# A Minibinder on the Strand-and-Helix Face of a BrnT Toxin

An exposed tryptophan is the landmark of this site. It lies on a strand of a BrnT family toxin from Phenylobacterium sp., the toxin half of a bacterial toxin-antitoxin pair, and offers a broad aromatic surface to any partner. Around it are more strand residues, a loop and parts of two helical stretches.

Target sequence: MSEQETSYFEWDEGKAELNLRKHGISFDDAAYALLGLALTQESSGYEETRFTSICIAEGRLIVVVWTPRDGAIRIISARAARTNERKQYDQAIGRSASARHIGLAKGRPTIG

Starting minibinder sequence: MKKKKKGPIKLHFMEALGAYLIEFEDPKGERWYIQFFPDQFEEIKEVLKNLEKEFGKNLKGVKELLKKAKKLQ

Predicted starting complex, target first:
């Protein structure tokens, strides 16, 4: 069975701590968000290919910067999506589908 | 003489993430990917309808590739 069925994430622990203090988003949550529906764009101008993904964490849209490395995904930063990024996600993914994903991720489960 | 941007919507698989990527170009000419996983084929149907509606994209080829990929999982 290939390793491709399991994503492997890595990051600098110091950057993860700074990111959590600054933005309130753990890299663990960012990794989980990347394992879902996302709107992704490649960044240019770097020696190393980087991607920026608008994705869902804890019932909200976040933006994760990451790069593939040797079969793993390196997380570089994560922050809350801005208004224009949220609109871009809704336009591409669809308002109805976007709302369904965000609502489910908030984790208030039961209807009776 | 005419030069028109067209880039059919394309489907890729990124092994490092284990995800499919639907490549498309927005009206400003910027390239984007919609990333989704094999267990999300039903959800992606709505996304594809939205892409046709919002961006006027021809999705016939991508829909055929998705049908084949779904049969293989």
């Amino acid at each position: 069975m290939s390793e491709q069925e399991t994503s492997y994430f890595e990051w600098d622990e110091g950057k993860a701590e700074l990111n959590l203090r600054k933005h309130g988003i753990s890299f663990d949550d960012a990794a989980y968000a990347l394992l879902g529906l996302a709107l992704t764009q490649e960044s240019s101008g770097y020696e190393e290919t980087r991607f920026t993904s608008i994705c869902i964490a804890e019932g909200r849209l976040i933006v994760v910067v990451w790069t593939p490395r040797d079969g793993a995904i390196r997380i570089i930063s994560a922050r809350a999506a801005r208004t224009n990024e949220r609109k871009q996600y809704d336009q591409a993914i669809g308002r109805s589908a976007s709302a369904r994903h965000i609502g489910l991720a908030k984790g208030r489960p039961t209807i009776g | 003489m005419k030069k028109k941007k067209k880039g059919p919507i394309k489907l890729h698989f990124m092994e490092a993430l284990g995800a499919y990527l639907i490549e498309f170009e927005d009206p400003k000419g910027e390239r984007w990917y919609i990333q989704f996983f094999p267990d999300q084929f039903e959800e992606i149907k709505e996304v594809l309808k939205n892409l046709e509606k919002e961006f006027g994209k021809n999705l016939k080829g991508v829909k055929e590739l998705l049908k084949k990929a779904k049969k293989l999982q």

The tryptophan is the target's W66. In the starting model, the binder's M14 and L17 lay against it. Binder strand 3 ran beside the target strand holding A38 and T40, with backbone hydrogen bonds from Y33 and Q35, while helix 1 reached the target's I93 through V47 and N50.

Nothing here was measured in a laboratory: the structures are models, and every effect was called from a structure prediction model's score for the interface. All substitutions are in the binder. Each trial began from the best design so far, the baseline, which changed only when a variant was superior by that score.

## Trial 1: I34Y and F37I

I34, on strand 3, sat against the target's I93. F37, in the following loop, covered the target's L34, L35 and G36. This pair of substitutions is predicted to be strongly deleterious, and the baseline stayed. Y34 kept I93, added L37 and A38, and hydrogen-bonded to H101, but I37 retained only a slight contact with L35, and the binder's F55 lost Q91 and A92. The bulkier Y34 may have disturbed its surroundings, though the loss of the F37 ring could matter as much.

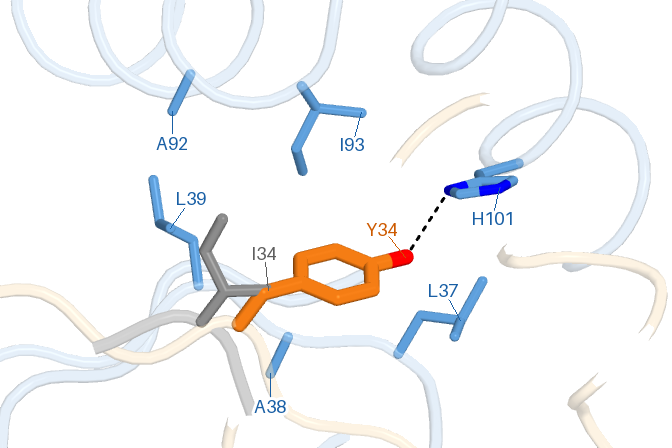
Close-up of I34Y, with the old side chain in gray, the new one in orange and the target's residues, including I93 and H101, in blue. Here and below, any dashes link polar atoms that lie close in one sampled model; the text goes by what most predictions agree on, which may be fewer bonds.

## Trial 2: L17S and E30L

L17, in the loop after strand 1, rested on the target's W66 and I73. E30, on strand 3, hydrogen-bonded to the target's Q41. With both replaced, predicted affinity decreases greatly, and the baseline was kept. The variant was not placed reliably, so its contacts cannot be read. A likely reason is polarity: serine is too small and polar to replace leucine on W66, and leucine cannot make E30's side-chain hydrogen bond.

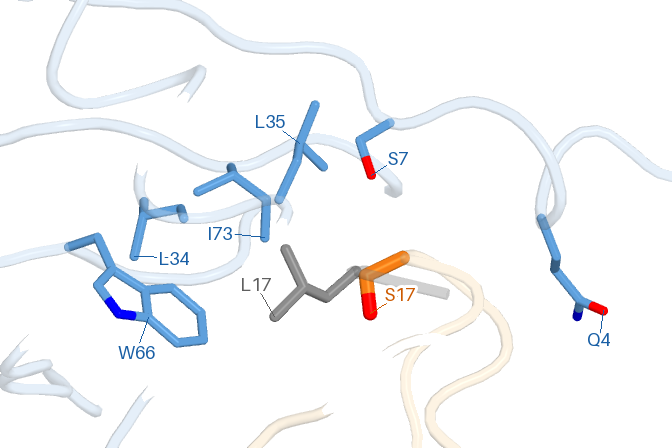
Close-up of L17S, laid onto the earlier design's pose, near the target's W66 and I73.

## Trial 3: E30L, Y33H and F36I

E30 again held the target's Q41. Y33, also on strand 3, paired with the target's T40 through its backbone and covered it with its side chain; F36 made only slight contact with L37. The triple variant is far inferior by the score, leaving the baseline in place. With no dependable placement, the model shows no replacement contacts. E30L removes a hydrogen-bonding side chain and Y33H a larger aromatic one, but the trial cannot apportion the loss.

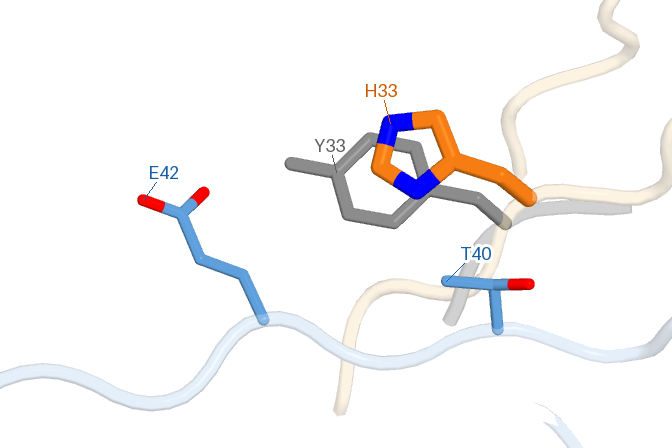
Close-up of Y33H, with the target's T40 and E42.

## Trial 4: A16E, F37P and A69L

A16, in the loop beside L17, made slight contact with the target's G71, A72 and I73. F37 covered L34, L35 and G36, and A69, on helix 2, had no steady target contact. Together these substitutions are predicted to be beneficial, and all three were carried forward. E16 lay more fully against G71, A72 and I73 and also reached P68. P37 kept only G36, and L69 still touched nothing on the target. The longer side chain at 16 is the likeliest contributor, but no variant isolated it.

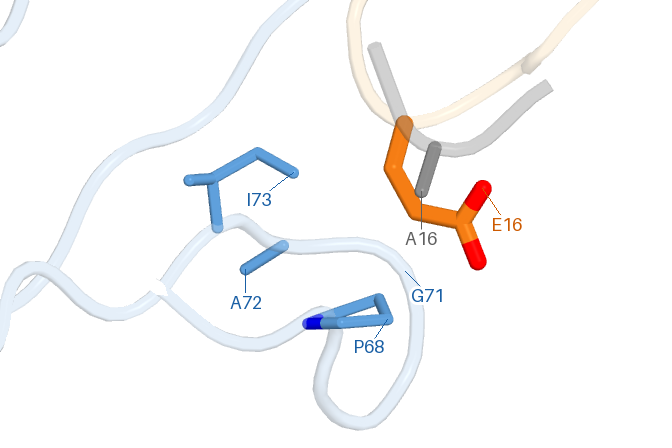
Close-up of A16E, with the target's P68, G71, A72 and I73.

## Trial 5: L17S and P37K

L17 still covered the target's W66 and I73, and the newly installed P37 touched G36. Changing both makes the modelled interaction much weaker, so the baseline was unchanged. The variant's position was too uncertain for contacts to be assigned. Loss of leucine's nonpolar surface is a plausible cause; the effect of a charged lysine at 37 cannot be separated from it.

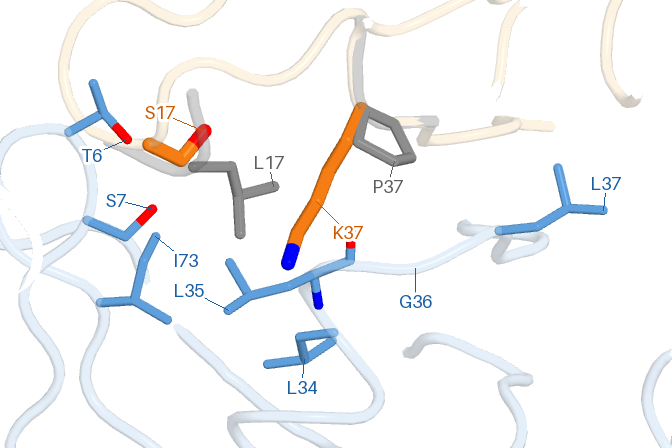
Close-up of L17S and P37K, laid onto the earlier design's pose, with the target's I73, L35 and G36.

## Trial 6: E16T, W32Y and N50G

E16 lay along the target's P68, G71, A72 and I73. W32, on strand 3, covered L39, Q41 and Q88. N50, on helix 1, used its side chain to hydrogen-bond to the backbone of Q91 and A92, and also touched I93 and G94. Predicted binding is reduced, and the baseline held. T16 lost P68 but gained a backbone hydrogen bond to S7; Y32 kept all three of tryptophan's contacts and added a hydrogen bond to Q88. G50 touched nothing, as expected of a residue without a side chain, which makes it the clearest loss among the three.

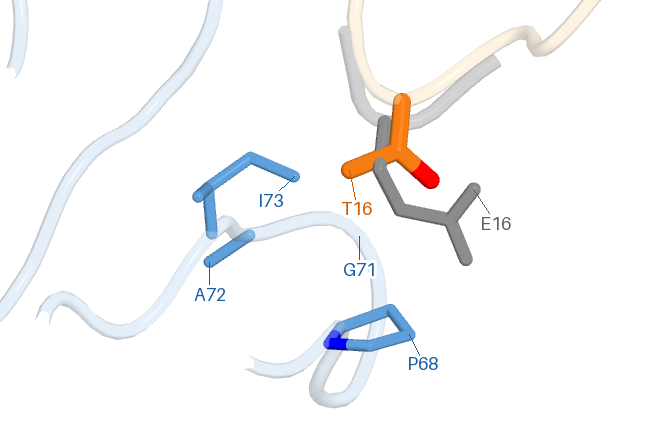
Close-up of E16T, with the target's P68, G71, A72 and I73.

## Trial 7: G18N and N50P

G18, at the start of strand 2, had no steady target contact, while N50 held the backbone of the target's Q91 and A92. The double variant is predicted to be severely deleterious, and the baseline remained. N18 only grazed E5 and S7. P50 made no steady contact, and neighboring F55 lost Q91. Proline lacks asparagine's amide and fits poorly within a helix, a likely reason for the drop, although G18N was not tested apart from it.

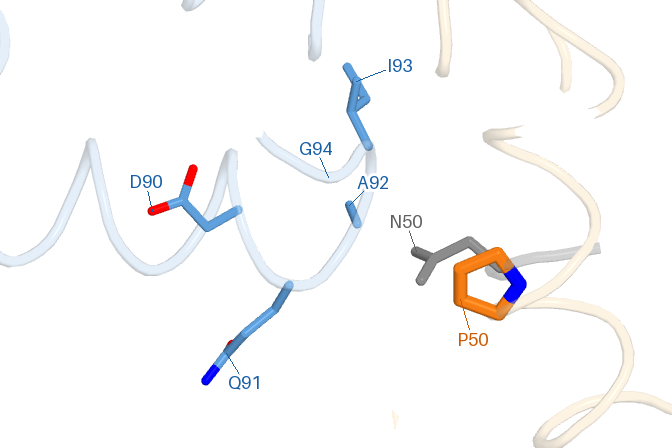
Close-up of N50P, with the target's Q91, A92, I93 and G94.

## Trial 8: P37G and F55G

P37 touched the target's G36, and F55, on helix 1, lay against Q91 and A92. By the score, the glycine pair is inferior, so neither substitution was kept. Neither new residue had a steady target contact, and N50 also lost I93. Removing the large F55 ring probably cost nonpolar contact, but the share due to P37G is unknown.

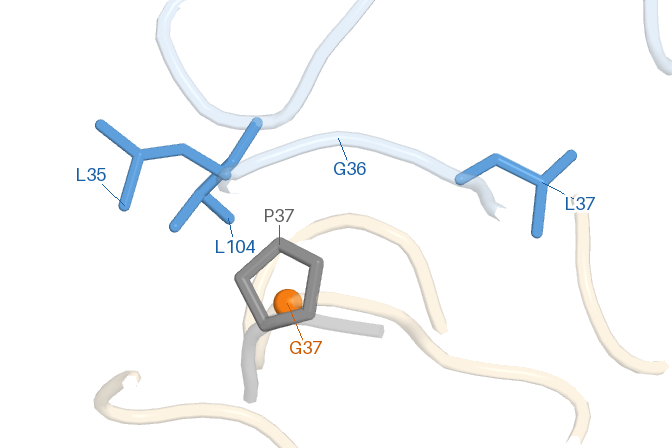
Close-up of P37G, with the target's L35, G36, L37 and L104.

## Trial 9: L17E, Q35V and V47L

L17 covered the target's W66 and I73. Q35, on strand 3, paired with A38 through its backbone, while its side chain hydrogen-bonded to T40 and to the backbone of L34. V47, on helix 1, met I93. Predicted affinity falls steeply with all three changed, and the baseline stood. The model gave no trustworthy arrangement to compare. L17E puts a charge where a nonpolar side chain had been, and Q35V removes a side chain able to hydrogen-bond; either could contribute.

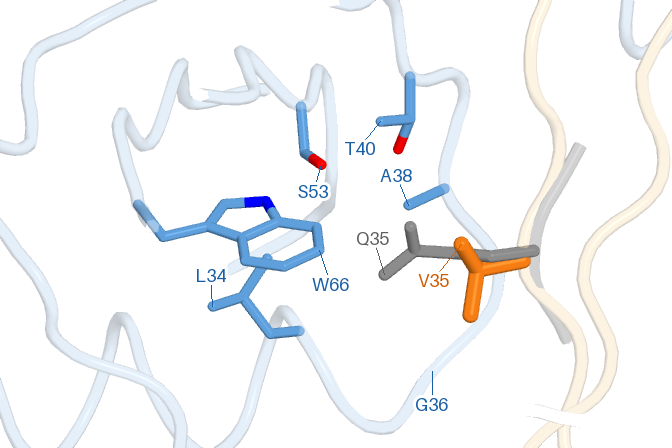
Close-up of Q35V, laid onto the earlier design's pose, with the target's L34, A38 and T40.

## Trial 10: E16Q and Q35K

E16 spanned the target's P68, G71, A72 and I73, and Q35 held L34, A38 and T40 as before. The modelled interaction gets weaker, and the baseline was retained. Q16 gained backbone pairing with S7 but touched only G71 otherwise. K35 kept the backbone pairing with A38 and hydrogen-bonded to the backbone of L34 and L35, yet lost T40. M14 and L17 both came away from W66, so reduced nonpolar contact there may explain part of the decline.

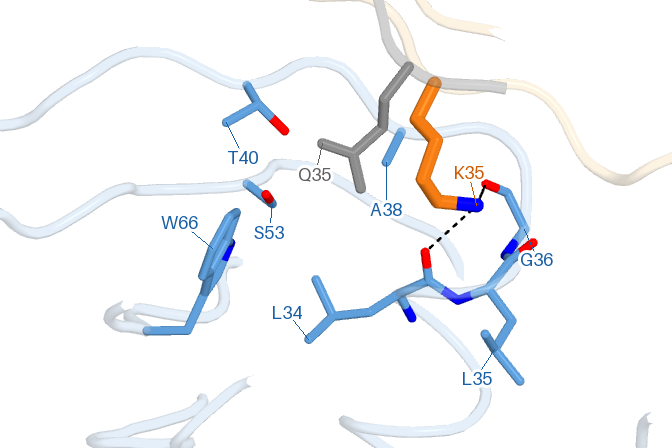
Close-up of Q35K, with the target's L34, L35, A38 and T40.

## Trial 11: Q35T and E54Y

Q35 made the same contacts with the target's L34, A38 and T40, and E54, on helix 1, touched Q91. This combination is predicted to be markedly deleterious, and the baseline did not change. T35 kept only the backbone pairing with A38; Y54 still met Q91. L17 left W66 and F24 left L39, although L17 gained F9 and L34. Threonine's shorter side chain plausibly accounts for the lost hydrogen bonds at 35, but not necessarily for the whole drop.

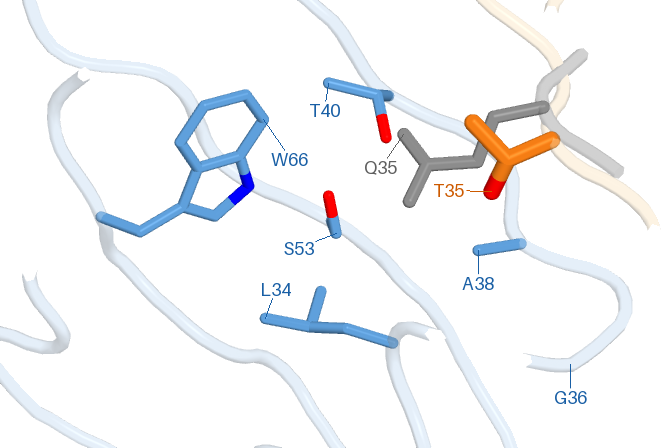
Close-up of Q35T, with the target's L34, A38 and T40.

## Trial 12: P37T and Q40F

P37 touched the target's G36. Q40, in the loop before helix 1, made slight contact with L37 and H101. The pair is superior by the score, and both substitutions entered the baseline. T37's side chain hydrogen-bonded to the backbone of L35, while F40 covered G36, L37 and H101. A hydroxyl at 37 and a large aromatic ring at 40 each offer a reasonable explanation, and the trial does not divide the credit.

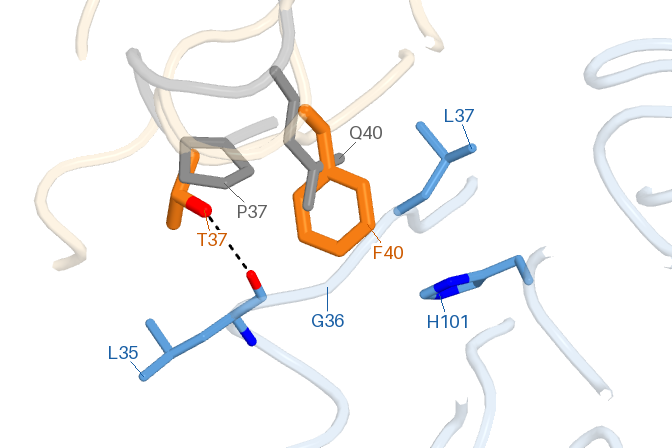
Close-up of P37T and Q40F, with the target's L35, G36, L37 and H101.

## Trial 13: L21F, W32F and E43M

L21, on strand 2, had no steady target contact. W32 covered the target's L39, Q41 and Q88, and E43, on helix 1, grazed L37. The set is predicted to be neutral, so the baseline was left alone. F21 reached T40 and W66, F32 kept all of W32's contacts, and M43 met A97, R100 and H101. Phenylalanine's aromatic, nonpolar character may suffice at 32; why the added contacts brought no gain is unclear.

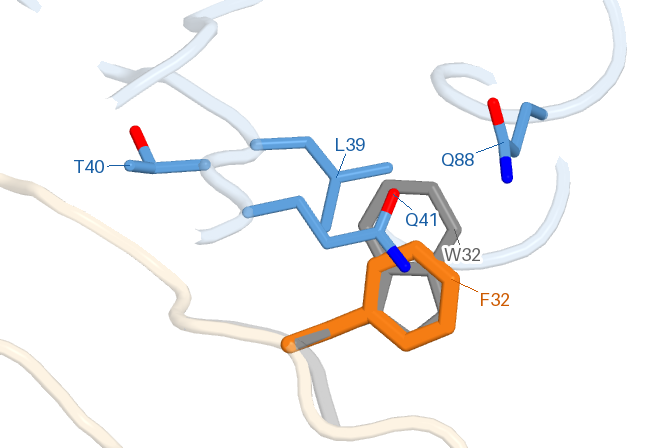
Close-up of W32F, with the target's L39, T40, Q41 and Q88.

## Trial 14: E15K and E43M

E15, in the loop before E16, had no steady target contact, and E43 only grazed the target's L37. Predicted binding is essentially unchanged, and the baseline continued. K15 also made no contact. M43 again met A97, R100 and H101, while nearby E46 formed a salt bridge with R100. The contacts do not explain why these additions failed to help.

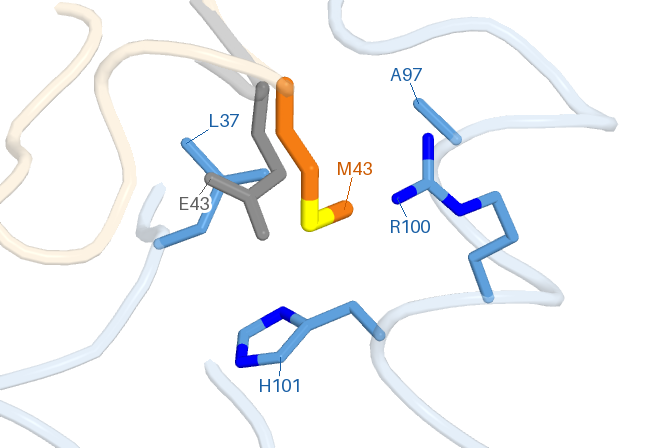
Close-up of E43M, with the target's L37, A97, R100 and H101.

## Trial 15: E16K, E30Q and V47I

E16 now lay against the target's P68, G71 and I73; E30 hydrogen-bonded to Q41, and V47 met I93. Together the substitutions bring a large decrease in predicted affinity, and the baseline survived. K16 kept only G71, whereas Q30 preserved the hydrogen bond and I47 added L37. M14 lost F51 and W66, and L17 lost its backbone hydrogen bond to S7. Reversing the charge at 16 may have upset this edge, but the contacts do not settle the cause.

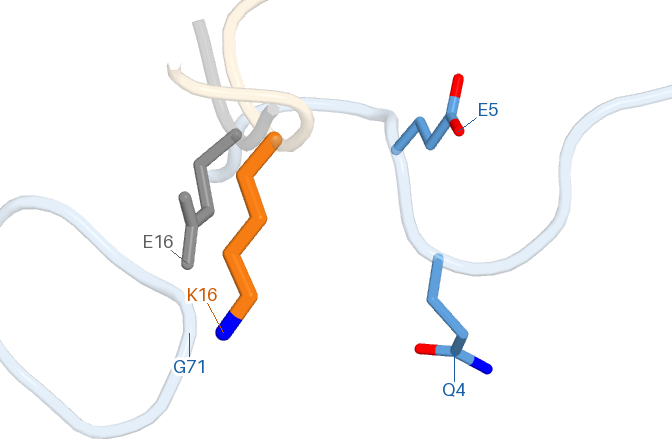
Close-up of E16K, with the old binder laid onto the new pose, near the target's Q4, E5 and G71.

## Trial 16: E15L and E43H

E15 had no steady target contact, and E43 made its usual slight one with the target's L37. The score hardly moves: the pair is predicted to be neutral, and the baseline was not replaced. L15 remained out of contact, H43 lay against R100, and E46 formed a salt bridge with R100. Position 43 may simply tolerate different polarities, since methionine there was also part of neutral variants.

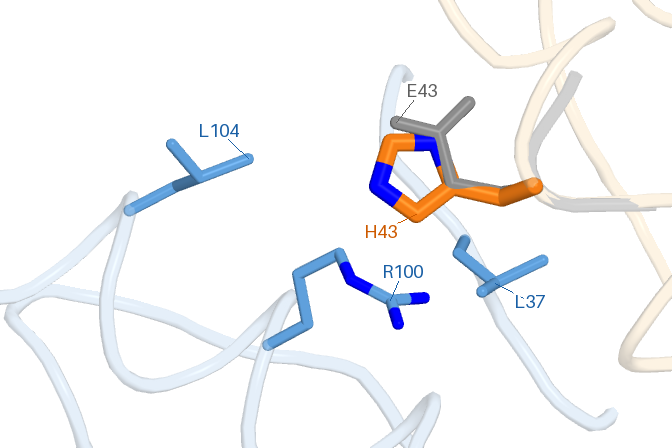
Close-up of E43H, with the target's L37, R100 and L104.

## Trial 17: W32F and E43M

W32 covered the target's L39, Q41 and Q88, while E43 grazed L37. This pair, trial 13 without L21F, is also predicted to be neutral, and the baseline persisted. F32 kept all three contacts and M43 met A97, R100 and H101. E46 gained S96 and A97, but E16 lost P68 and L17 its backbone hydrogen bond to S7. Retained aromatic contact at 32 fits the result, and L21F appears to have added little.

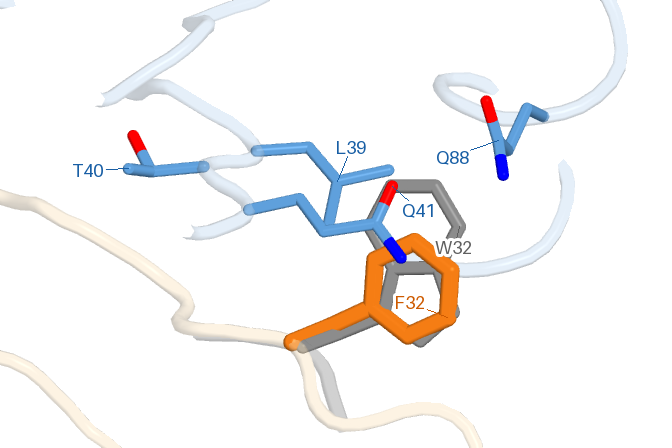
Close-up of W32F, with the target's L39, T40, Q41 and Q88.

## Trial 18: W32Q, T37S and P38L

W32 covered the target's L39, Q41 and Q88. T37 hydrogen-bonded to the backbone of L35, and P38, in the same loop, had no steady target contact. The triple variant is predicted to be deleterious, and the baseline was kept. Q32 hydrogen-bonded to Q41 but lost L39 and Q88; S37 only grazed L35, and L38 stayed out of contact. Losing the aromatic surface at 32 is a likely factor, with the weakened contact at 37 another.

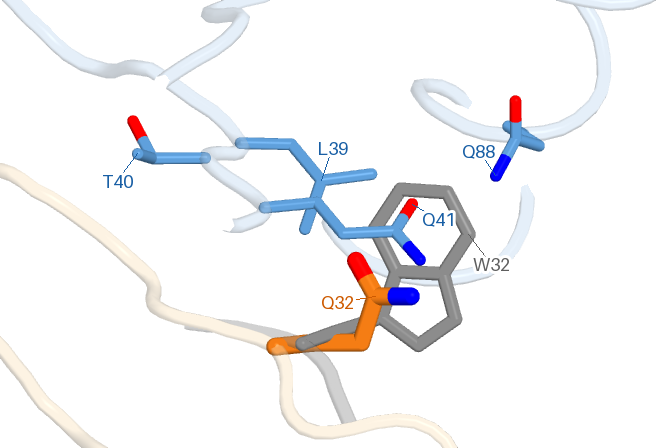
Close-up of W32Q, with the target's L39, T40, Q41 and Q88.

## The final design

The overall best was the design from trial 12, which carries A16E, F37T, Q40F and A69L relative to the start. It is predicted to be far superior to the starting design, with a confidently modelled interface.

Final sequence: MKKKKKGPIKLHFMEELGAYLIEFEDPKGERWYIQFTPDFFEEIKEVLKNLEKEFGKNLKGVKELLKKLKKLQ

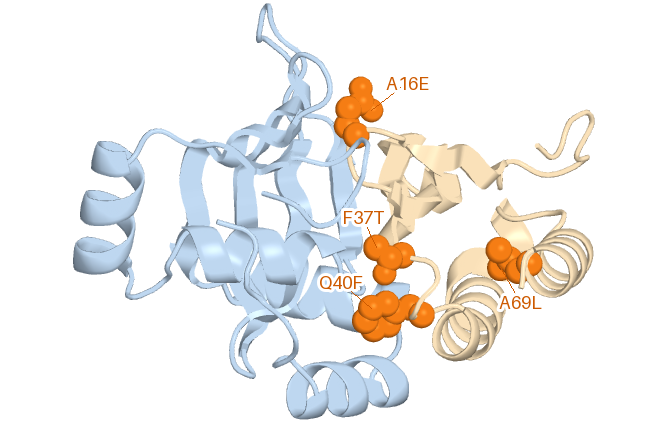
The whole final complex, with the target in pale blue, the binder in pale orange and the side chains that differ from the start as orange spheres.

## What this target wants from a binder

Around W66, the predictions favor nonpolar side chains at 14 and 17. M14 was never varied, but every variant replacing L17 with serine or glutamate fell sharply, always alongside other changes. Beside them, glutamate at 16 looks best: it arrived in an improved design, and threonine, glutamine and lysine all appeared in weaker ones.

Along strand 3, the model favors a large aromatic residue at 32. Phenylalanine was tolerated, glutamine came with a loss, and tyrosine's own effect is unresolved. Glutamine suits 35, where it combines backbone pairing with side-chain hydrogen bonds; valine, lysine and threonine all accompanied declines. At 30, a side chain able to hydrogen-bond to Q41 seems prudent, though keeping that bond did not rescue the variant with E30Q. In the next loop, threonine at 37 and phenylalanine at 40 are favored as a pair.

On helix 1, the predictions support asparagine at 50, which holds the backbone of Q91 and A92, and a large nonpolar residue at 55. Valine at 47 is the safe choice, as leucine and isoleucine appeared only in much weaker combinations. Position 43 seems permissive.

What to avoid, then, is polar or charged replacement of L17, loss of the aromatic at 32, and glycine or proline at 50. Extra contacts alone are a poor guide: several variants gained them without any predicted benefit. Because most substitutions were tested together, these remain computed preferences, not proven rules.